Designing a minibinder against a (-)-germacrene D synthase-like protein

The target is a (-)-germacrene D synthase-like protein from the plant order Lamiales, and the sequence used may be a single domain of it.

Target sequence: MHQKELSDITQWWKALEFEKKLPFARDRLVECYFWILCVYFEPQYSLARKILTKVIATASTIDDIYDVYGTLDELKLFTDAIEMWDFSAGDQLPSYMQYFYKSLLDVYLEAERES

The starting design is a helical minibinder of 89 residues: PDFFYRNRRGAAALSALFRFLRSPDPRARRRGLFRFLRLFASILAEFPDSLFDFVDFLFRELRRYFRRRLRYRERFGRRSPAAAARRLQ

Structure prediction before any mutation:
């Protein structure tokens, strides 16, 4: 069970292509999964582990963008998009941020649908 | 009320996570991890019936956190040698 969960999350993370778009960002996905596993280890929490790992890993990468990679203008746009919180808000973002923002919305909607 | 108390603990958990995650010191990272796990588990226990309610709470706290990060960049962006150095690498 845990092995398949991590495999699914890893495939999702790879599809976001963060290594290509943000070559200096640290890969924290596996670490994040094990952090969440310390809190939610029972089999009935499989969905929770997958969703929360995605949220925390994505948030950690956004934190790197705010700290290092994003220009002030880019960060203003991303912050505005986060406040608007809809798919169309992503269209004004730089391309490296667009998949990222839309992936956040997809995780949020997955949590809503599956709960 | 519970809402204000919960939001304050959420902000503390995210701050602990990101502050210590960036530390080069393994001891500091371990301490940040344990603080994050304690706060995270404590807050999560307040959402026993709805994963979405907890996820929604996290996104609200993340929104506040990133707004604070933007304010920091607005005040100190050009005067942050560490951020400039990392960008060049």
């Amino acid at each position: 069970m845990h092995q398949k969960e991590l495999s699914d999350i890893t495939q999702w993370w790879k599809a976001l292509e963060f290594e290509k778009k943000l070559p200096f960002a640290r890969d924290r996905l596996v670490e994040c999964y094990f952090w969440i596993l310390c809190v939610y280890f029972e089999p009935q929490y499989s969905l929770a582990r997958k969703i929360l790992t995605k949220v925390i890993a994505t948030a950690s990468t956004i934190d790197d963008i705010y700290d290092v990679y994003g220009t002030l203008d880019e960060l203003k746009l991303f912050t505005d998009a986060i406040e608007m919180w809809d798919f169309s808000a992503g269209d004004q973002l730089p391309s490296y941020m667009q998949y990222f923002y839309k992936s956040l919305l997809d995780v949020y909607l997955e949590a809503e649908r599956e709960s | 009320p519970d809402f204000f108390y919960r939001n304050r603990r959420g902000a503390a958990a995210l701050s602990a996570l990101f502050r210590f995650l960036r530390s080069p010191d393994p001891r500091a990272r371990r301490r940040g991890l344990f603080r994050f796990l304690r706060l995270f588990a404590s807050i999560l226990a307040e959402f026993p019936d709805s994963l979405f309610d907890f996820v929604d709470f996290l996104f609200r706290e993340l929104r506040r956190y990133f707004r604070r990060r933007l304010r920091y960049r607005e005040r100190f962006g050009r005067r942050s040698p560490a951020a400039a150095a990392r960008r060049l690498q």

The site is mostly helical. On the target, it includes a nonpolar stretch around Trp35, Val39, Leu52 and Ile56, the acidic Asp63 and Asp67, and a further surface running from Leu75 and Ile82 to Tyr108. All structures and outcomes here are computed, and none has been checked by experiment. Each mutant is made from the best design so far and compared with it.

1. The first change is F52R, and the predicted hold on the target is neither tighter nor looser. Binder Phe52, in helix 3, rests against target Tyr108, Ala111 and Glu112. Arginine gives up the first two but forms a salt bridge with Glu112 and a side-chain hydrogen bond to target Ser115. The polar gains seem to offset the lost packing, and the starting design stays.

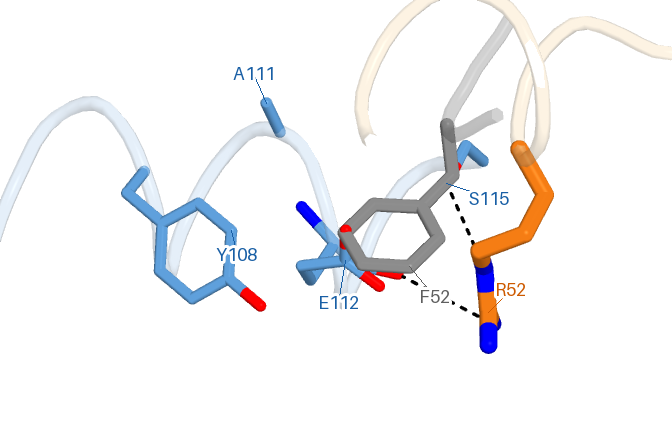
F52R beside target Tyr108, Ala111, Glu112 and Ser115, with the old side chain gray, the new one orange and target residues blue. Here and below, any dashes link polar atoms that lie close in one sampled model; the text counts only contacts that most of the models share.

2. The L33F/R71D/R87L mutant is likely to bind about as well as the starting design. In binder helix 2, Phe33 keeps the contact with target Trp35 and adds Cys32. Leu87, in helix 4, loses arginine's hydrogen bond to the backbone of target Tyr69, while position 71 has no lasting contact either way. These effects may be small or may cancel, and none is kept.

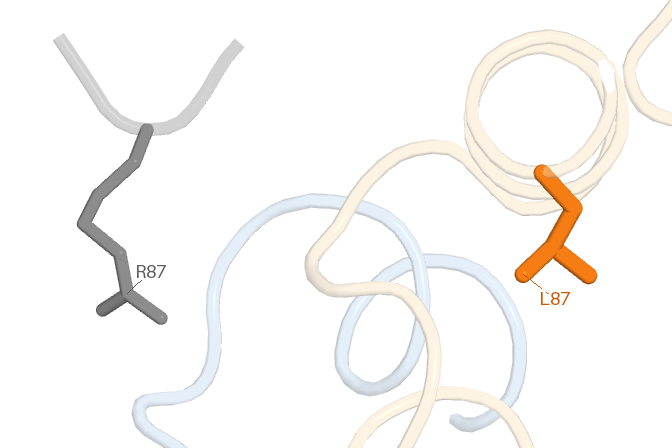
R87L, with the old binder overlaid on the new pose and no target residue near enough to draw.

3. After R29F/F66R/A83S, predicted binding is reduced. Phe29 removes a positive charge near target Arg26, and Ser83 makes no stable contact. Binder Phe66, in helix 3, lies against target Ala59, Ile62, Asp63 and Tyr66; arginine instead reaches Thr79, Ile82 and Glu83, pairing with the last. The binder also shifts. Vacating the ring's site is a plausible cause, though it is not tested alone. The mutant is dropped.

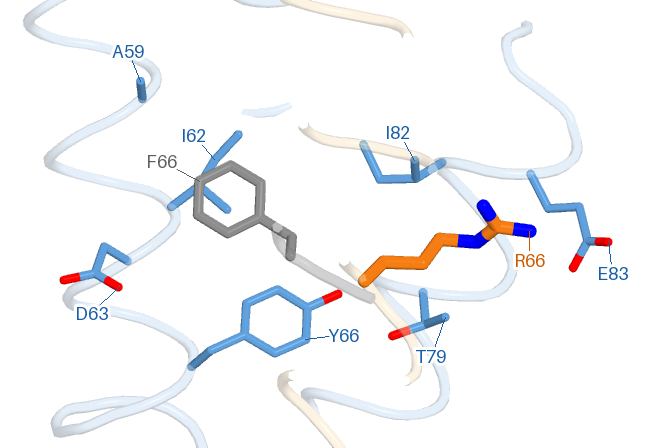
F66R among target Ala59, Ile62, Asp63, Tyr66, Thr79, Ile82 and Glu83.

4. For L44Q, the models show essentially no difference in binding. Leucine and glutamine both lie against target Tyr40, so this helix 2 position appears to tolerate a polar side chain of similar size. The starting design is retained.

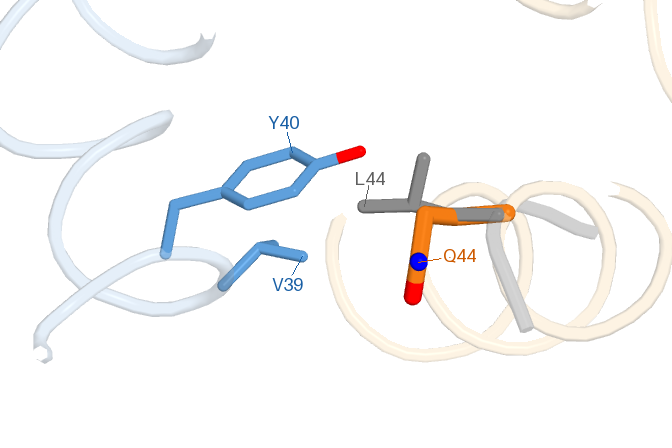
L44Q next to target Val39 and Tyr40.

5. Predicted affinity for the A41K/L44Q/R69K mutant goes up. Binder Lys41 touches target Val39 as alanine did, Gln44 stays on Tyr40, and Lys69 preserves arginine's salt bridges to Asp63 and Asp67. Elsewhere, binder Arg22 gains a salt bridge to target Asp64. Since L44Q alone is neutral, the benefit presumably involves one or both lysines, but their own contacts do not explain it. All three changes are carried forward.

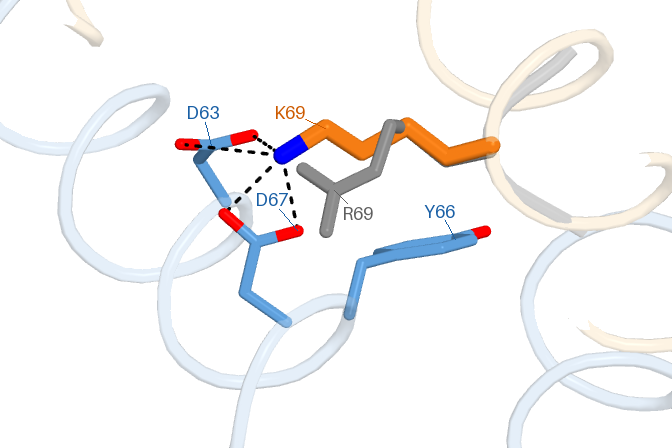
R69K with target Asp63, Tyr66 and Asp67.

6. Carrying R73Y, the binder is expected to attach more firmly. Late in helix 3, both side chains hydrogen-bond to the backbone of target Tyr66 and touch Leu75. A rigid ring may do this at less cost than a flexible arginine, while offering Leu75 a broader nonpolar face. This becomes the best design so far.

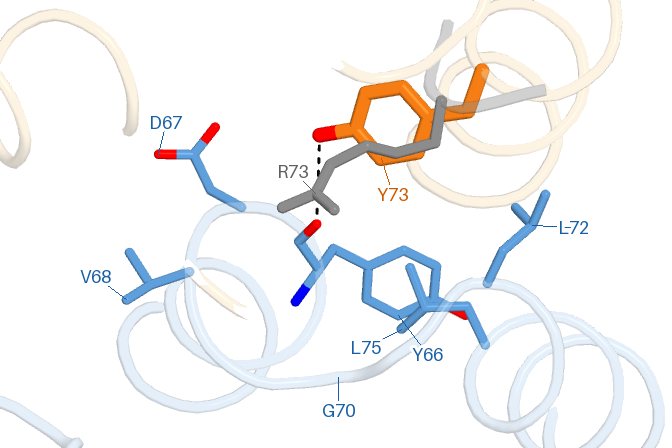
R73Y near target Tyr66, Asp67 and Leu75.

7. With L17F/A45E/A84R, the modelled grip is neither stronger nor weaker. In binder helix 1, Leu17 now touches only target Ile56, whereas phenylalanine also reaches Trp35. Glu45 has no regular partner, and Arg84 only grazes target Thr71. The added aromatic contact brings no net gain in this company, and the changes are set aside.

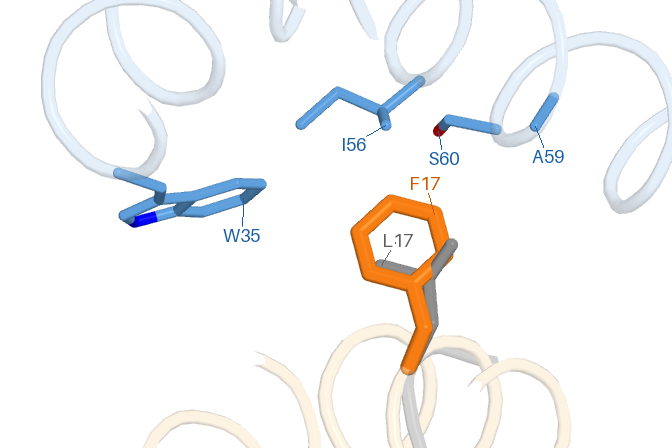
L17F beside target Trp35, Ile56, Ala59 and Ser60.

8. The A45E/A84R mutant is likely to bind about as avidly as the best design so far. Binder Glu45 again stays clear of the target. Arg84, in helix 4, now hydrogen-bonds to target Tyr69, touches Thr71 and pairs with target Glu74, where alanine had no contact. Exposed polar contacts often gain little because they replace bonds to water, which may apply here. Neither change is kept.

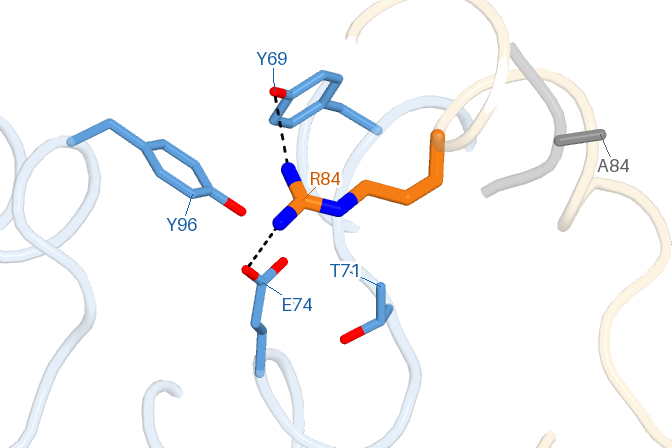
A84R with target Tyr69, Thr71 and Glu74, the old binder overlaid on the new pose.

9. After D56Y/F66L/E74D, all in helix 3, predicted binding is greatly reduced. Binder Tyr56 still touches target Tyr108 but loses aspartate's hydrogen bond to it. Leu66 keeps target Ile62 and Tyr66 but no longer reaches Asp63. Binder Asp74 forms a salt bridge with target Lys76, which glutamate merely touched. The lost hydrogen bond, the smaller side chain at 66 and aspartate's poor fit to helices could all contribute. The mutant is discarded.

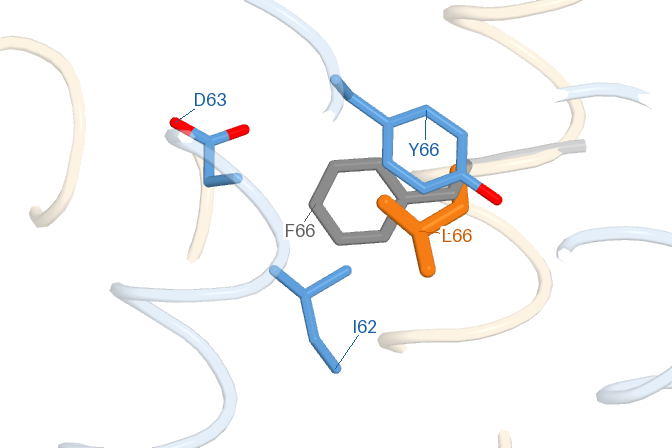
F66L against target Ile62, Asp63 and Tyr66.

10. For L17F/R60F, the computed result is an increase in binding. Binder Phe17 again spans target Trp35 and Ile56. Position 60, in helix 3, has no persistent contact as either residue, although binder Arg63 regains a hydrogen bond to the backbone of target Ile82. Because L17F brought no gain in mutant 7, an indirect effect of Phe60 may matter, but the two cannot be separated. Both are carried forward.

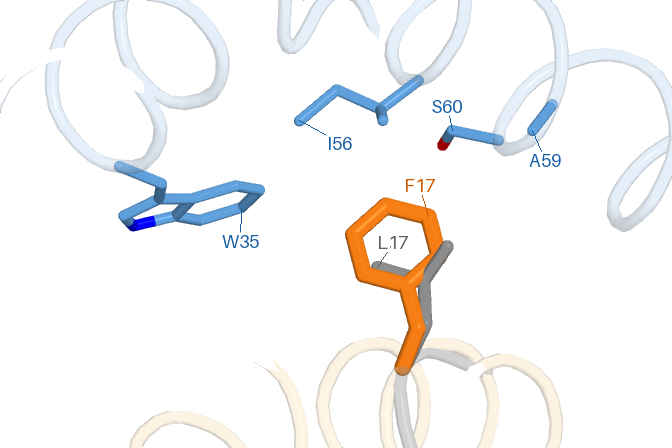
L17F with target Trp35, Ile56, Ala59 and Ser60.

11. Predicted affinity for the F18M/R63I/E74D mutant goes down sharply. Binder Met18, in helix 1, keeps phenylalanine's contacts with target Ala59 and Asp63. Ile63 still touches target Ile82 and Trp85, but its side chain cannot donate a hydrogen bond to the Ile82 backbone. Binder Asp74 again pairs with target Lys76. E74D now figures in two large losses, which makes it suspect without proving it responsible. None of the changes is kept.

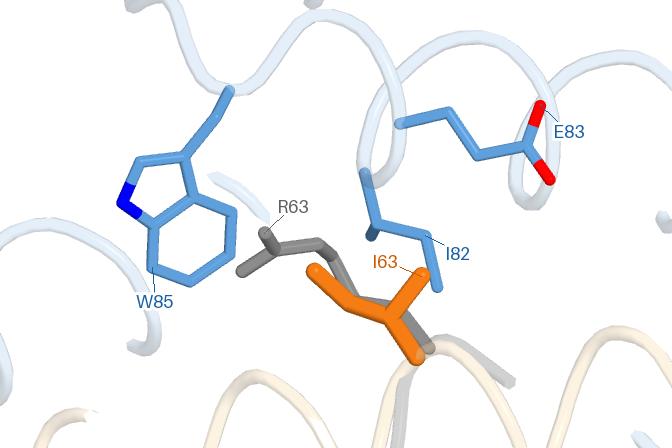
R63I beside target Ile82, Glu83 and Trp85.

12. Carrying L21F/L70V, the binder is expected to attach less firmly. In helix 1, Phe21 keeps target Arg28 and Trp35 but trades Ser60 for Glu31 and Cys32. In helix 3, Leu70 covers target Leu75, Lys76 and Thr79; the shorter valine keeps only Leu75 of these and adds Tyr66. Leucine may fit better at either site or both, and both leucines stay.

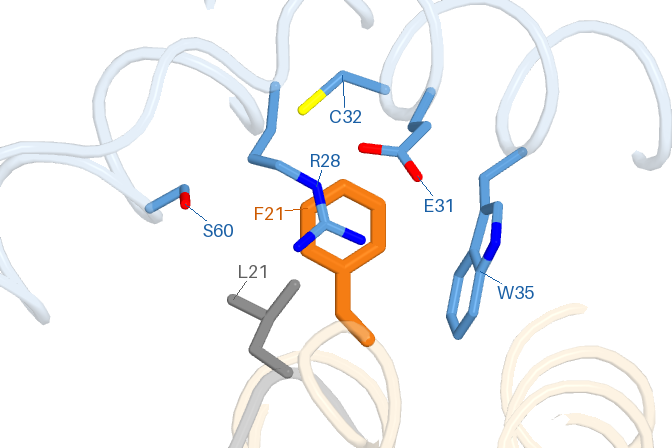
L21F among target Arg28, Glu31, Cys32, Trp35 and Ser60.

13. The next change is F17W, and the predicted hold is much looser. Tryptophan keeps target Trp35 and Ile56 and even adds Cys32. However, binder Leu37 and Phe40 lose contact with target Val39 and Tyr40, respectively, and binder Arg63 loses its hydrogen bond. The site appears to accept leucine or phenylalanine, whereas a double ring may disturb how the helices sit. Phe17 is retained.

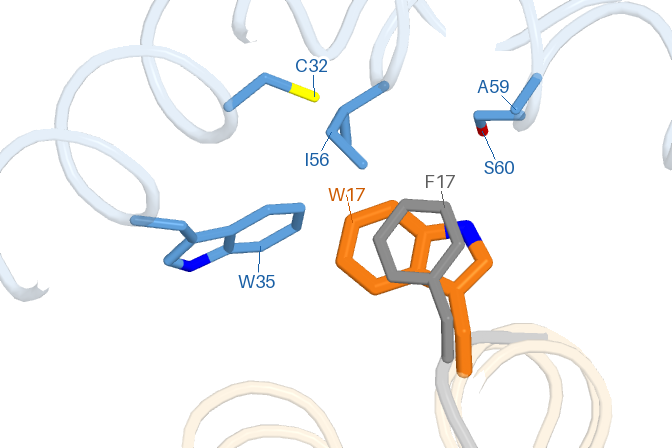
F17W near target Cys32, Trp35 and Ile56.

14. The Y73V mutant is likely to bind far less avidly than the best design so far. Binder Tyr73 here hydrogen-bonds to target Asp67 as well as the Tyr66 backbone, and lies on Leu75. Valine does none of this and only brushes target Leu72. Taken with mutant 6, this suggests a need for reach and a hydrogen-bond donor, which arginine offers and tyrosine supplies better. Tyr73 stays.

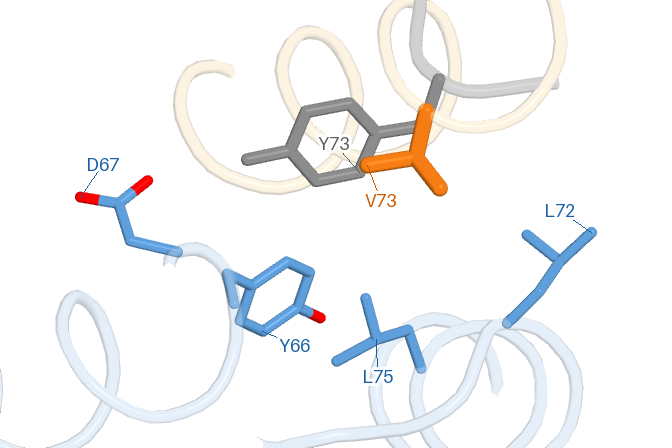
Y73V with target Tyr66, Asp67, Leu72 and Leu75.

15. After L21Y/L37E/R78F, predicted binding is much weaker. Binder Tyr21 gains a hydrogen bond to target Ser60, but the backbone bond to Arg28 disappears. Glu37, in helix 2, loses target Trp35 and puts a charge against the nonpolar Val39. In a binder loop, Phe78 forfeits arginine's hydrogen bond to the backbone of target Gly70. Any of these losses could matter, and the mutant is dropped.

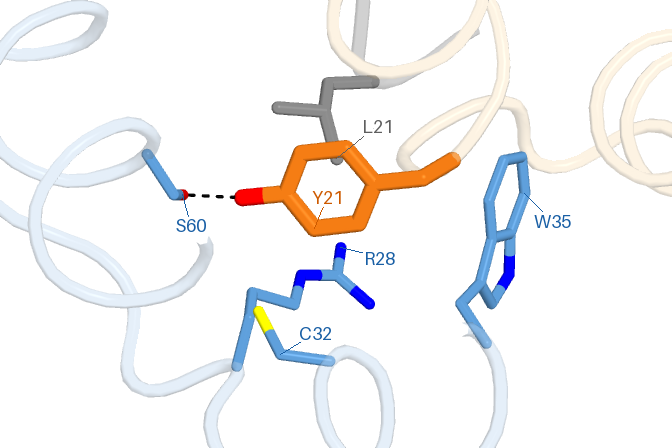
L21Y beside target Arg28, Cys32, Trp35 and Ser60.

16. For F36W/R63Q, the models indicate no real difference in binding. Binder Phe36, in helix 2, scarcely reaches target Ile56, while tryptophan contacts both it and Trp35. Gln63 loses target Trp85 but, unlike isoleucine, keeps the hydrogen bond to the Ile82 backbone. A donor may therefore matter more than a charge here, though Trp36 could mask a cost. Neither change is adopted.

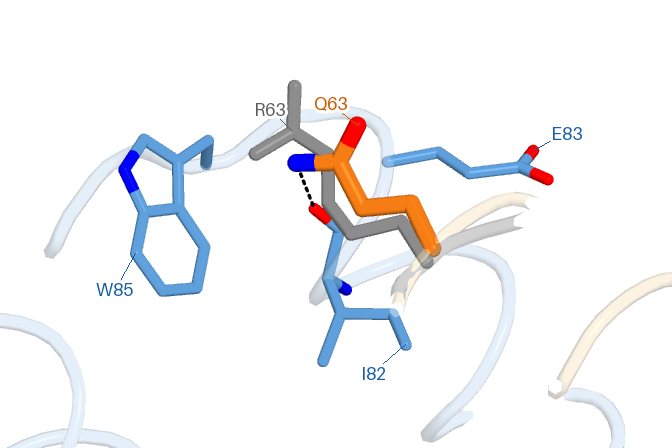
R63Q next to target Ile82, Glu83 and Trp85.

17. Predicted affinity for the G32L/L37A/R79P mutant goes down. Binder Leu32 makes no stable contact, and Pro79, in a loop, only skims target Asp67. Binder Leu37 lies across target Trp35 and Val39, whereas alanine hardly reaches even Val39. Lost nonpolar packing would fit both this result and mutant 15, although neither isolates position 37. The best design so far stands.

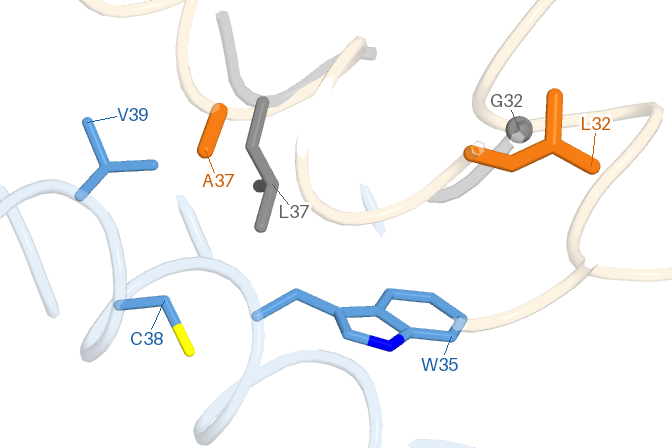
L37A and G32L with target Trp35, Cys38 and Val39.

18. Carrying F18I/L70D/L88F, the binder is expected to hold less firmly. Binder Ile18 loses target Ala59 and Asp63. Asp70 keeps target Thr79 but gives up Leu75 and Lys76, replacing a nonpolar side chain with a short, charged one. Phe88, in helix 4, gains contact with target Asp64, apparently too little to compensate. These changes are not kept.

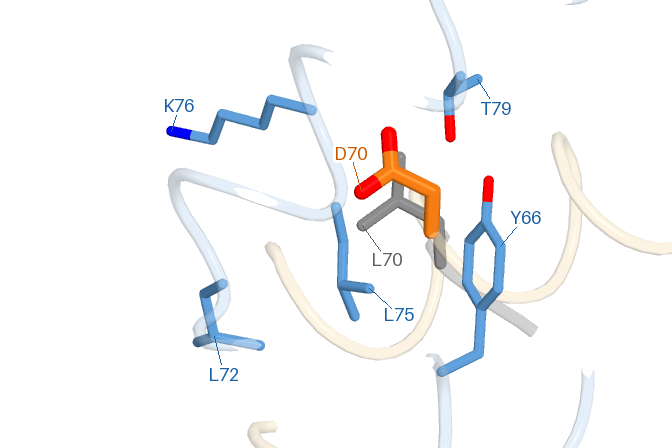
L70D among target Tyr66, Leu75, Lys76 and Thr79.

The best design overall is mutant 10, which carries L17F/A41K/L44Q/R60F/R69K/R73Y. It is predicted to bind far better than the starting design, and its interface is modelled with confidence.

Final sequence: PDFFYRNRRGAAALSAFFRFLRSPDPRARRRGLFRFLRLFKSIQAEFPDSLFDFVDFLFFELRRYFRRKLRYYERFGRRSPAAAARRLQ

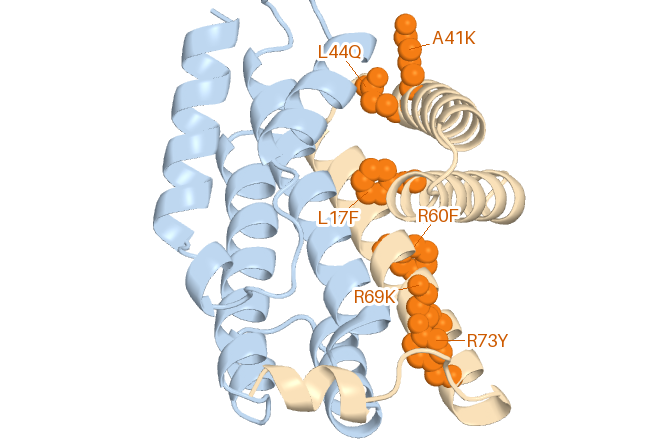
The final complex, with the target pale blue, the binder pale orange and side chains that differ from the start as orange spheres.

The predictions favor a broad nonpolar interface with well-placed polar groups. Binder Phe17, Leu21, Leu37 and Phe40 cover the target surface around Trp35, Val39 and Ile56. Along helix 3, binder Phe66 and Leu70 meet target Ile62, Tyr66 and Leu75, while Leu51 and Phe59, which are never varied, cover target Leu52 and Val55. Binder Arg22 and Lys69 pair with target Asp63, and binder Asp56 hydrogen-bonds to Tyr108. Binder position 73 favors tyrosine, and position 63 seems to suit a long hydrogen-bond donor. Positions 44 and 52 tolerate glutamine and arginine, respectively.

The clearest things to avoid, according to the models, are tryptophan at binder position 17 and valine at 73, each tested alone. Evidence from combined changes also argues, less firmly, against replacing Phe18 or Phe66, putting a ring at 21, shrinking or charging Leu37 or Leu70, and shortening Glu74. New contacts at the rim bring no reliable gain, so the predictions favor preserving the central fit first.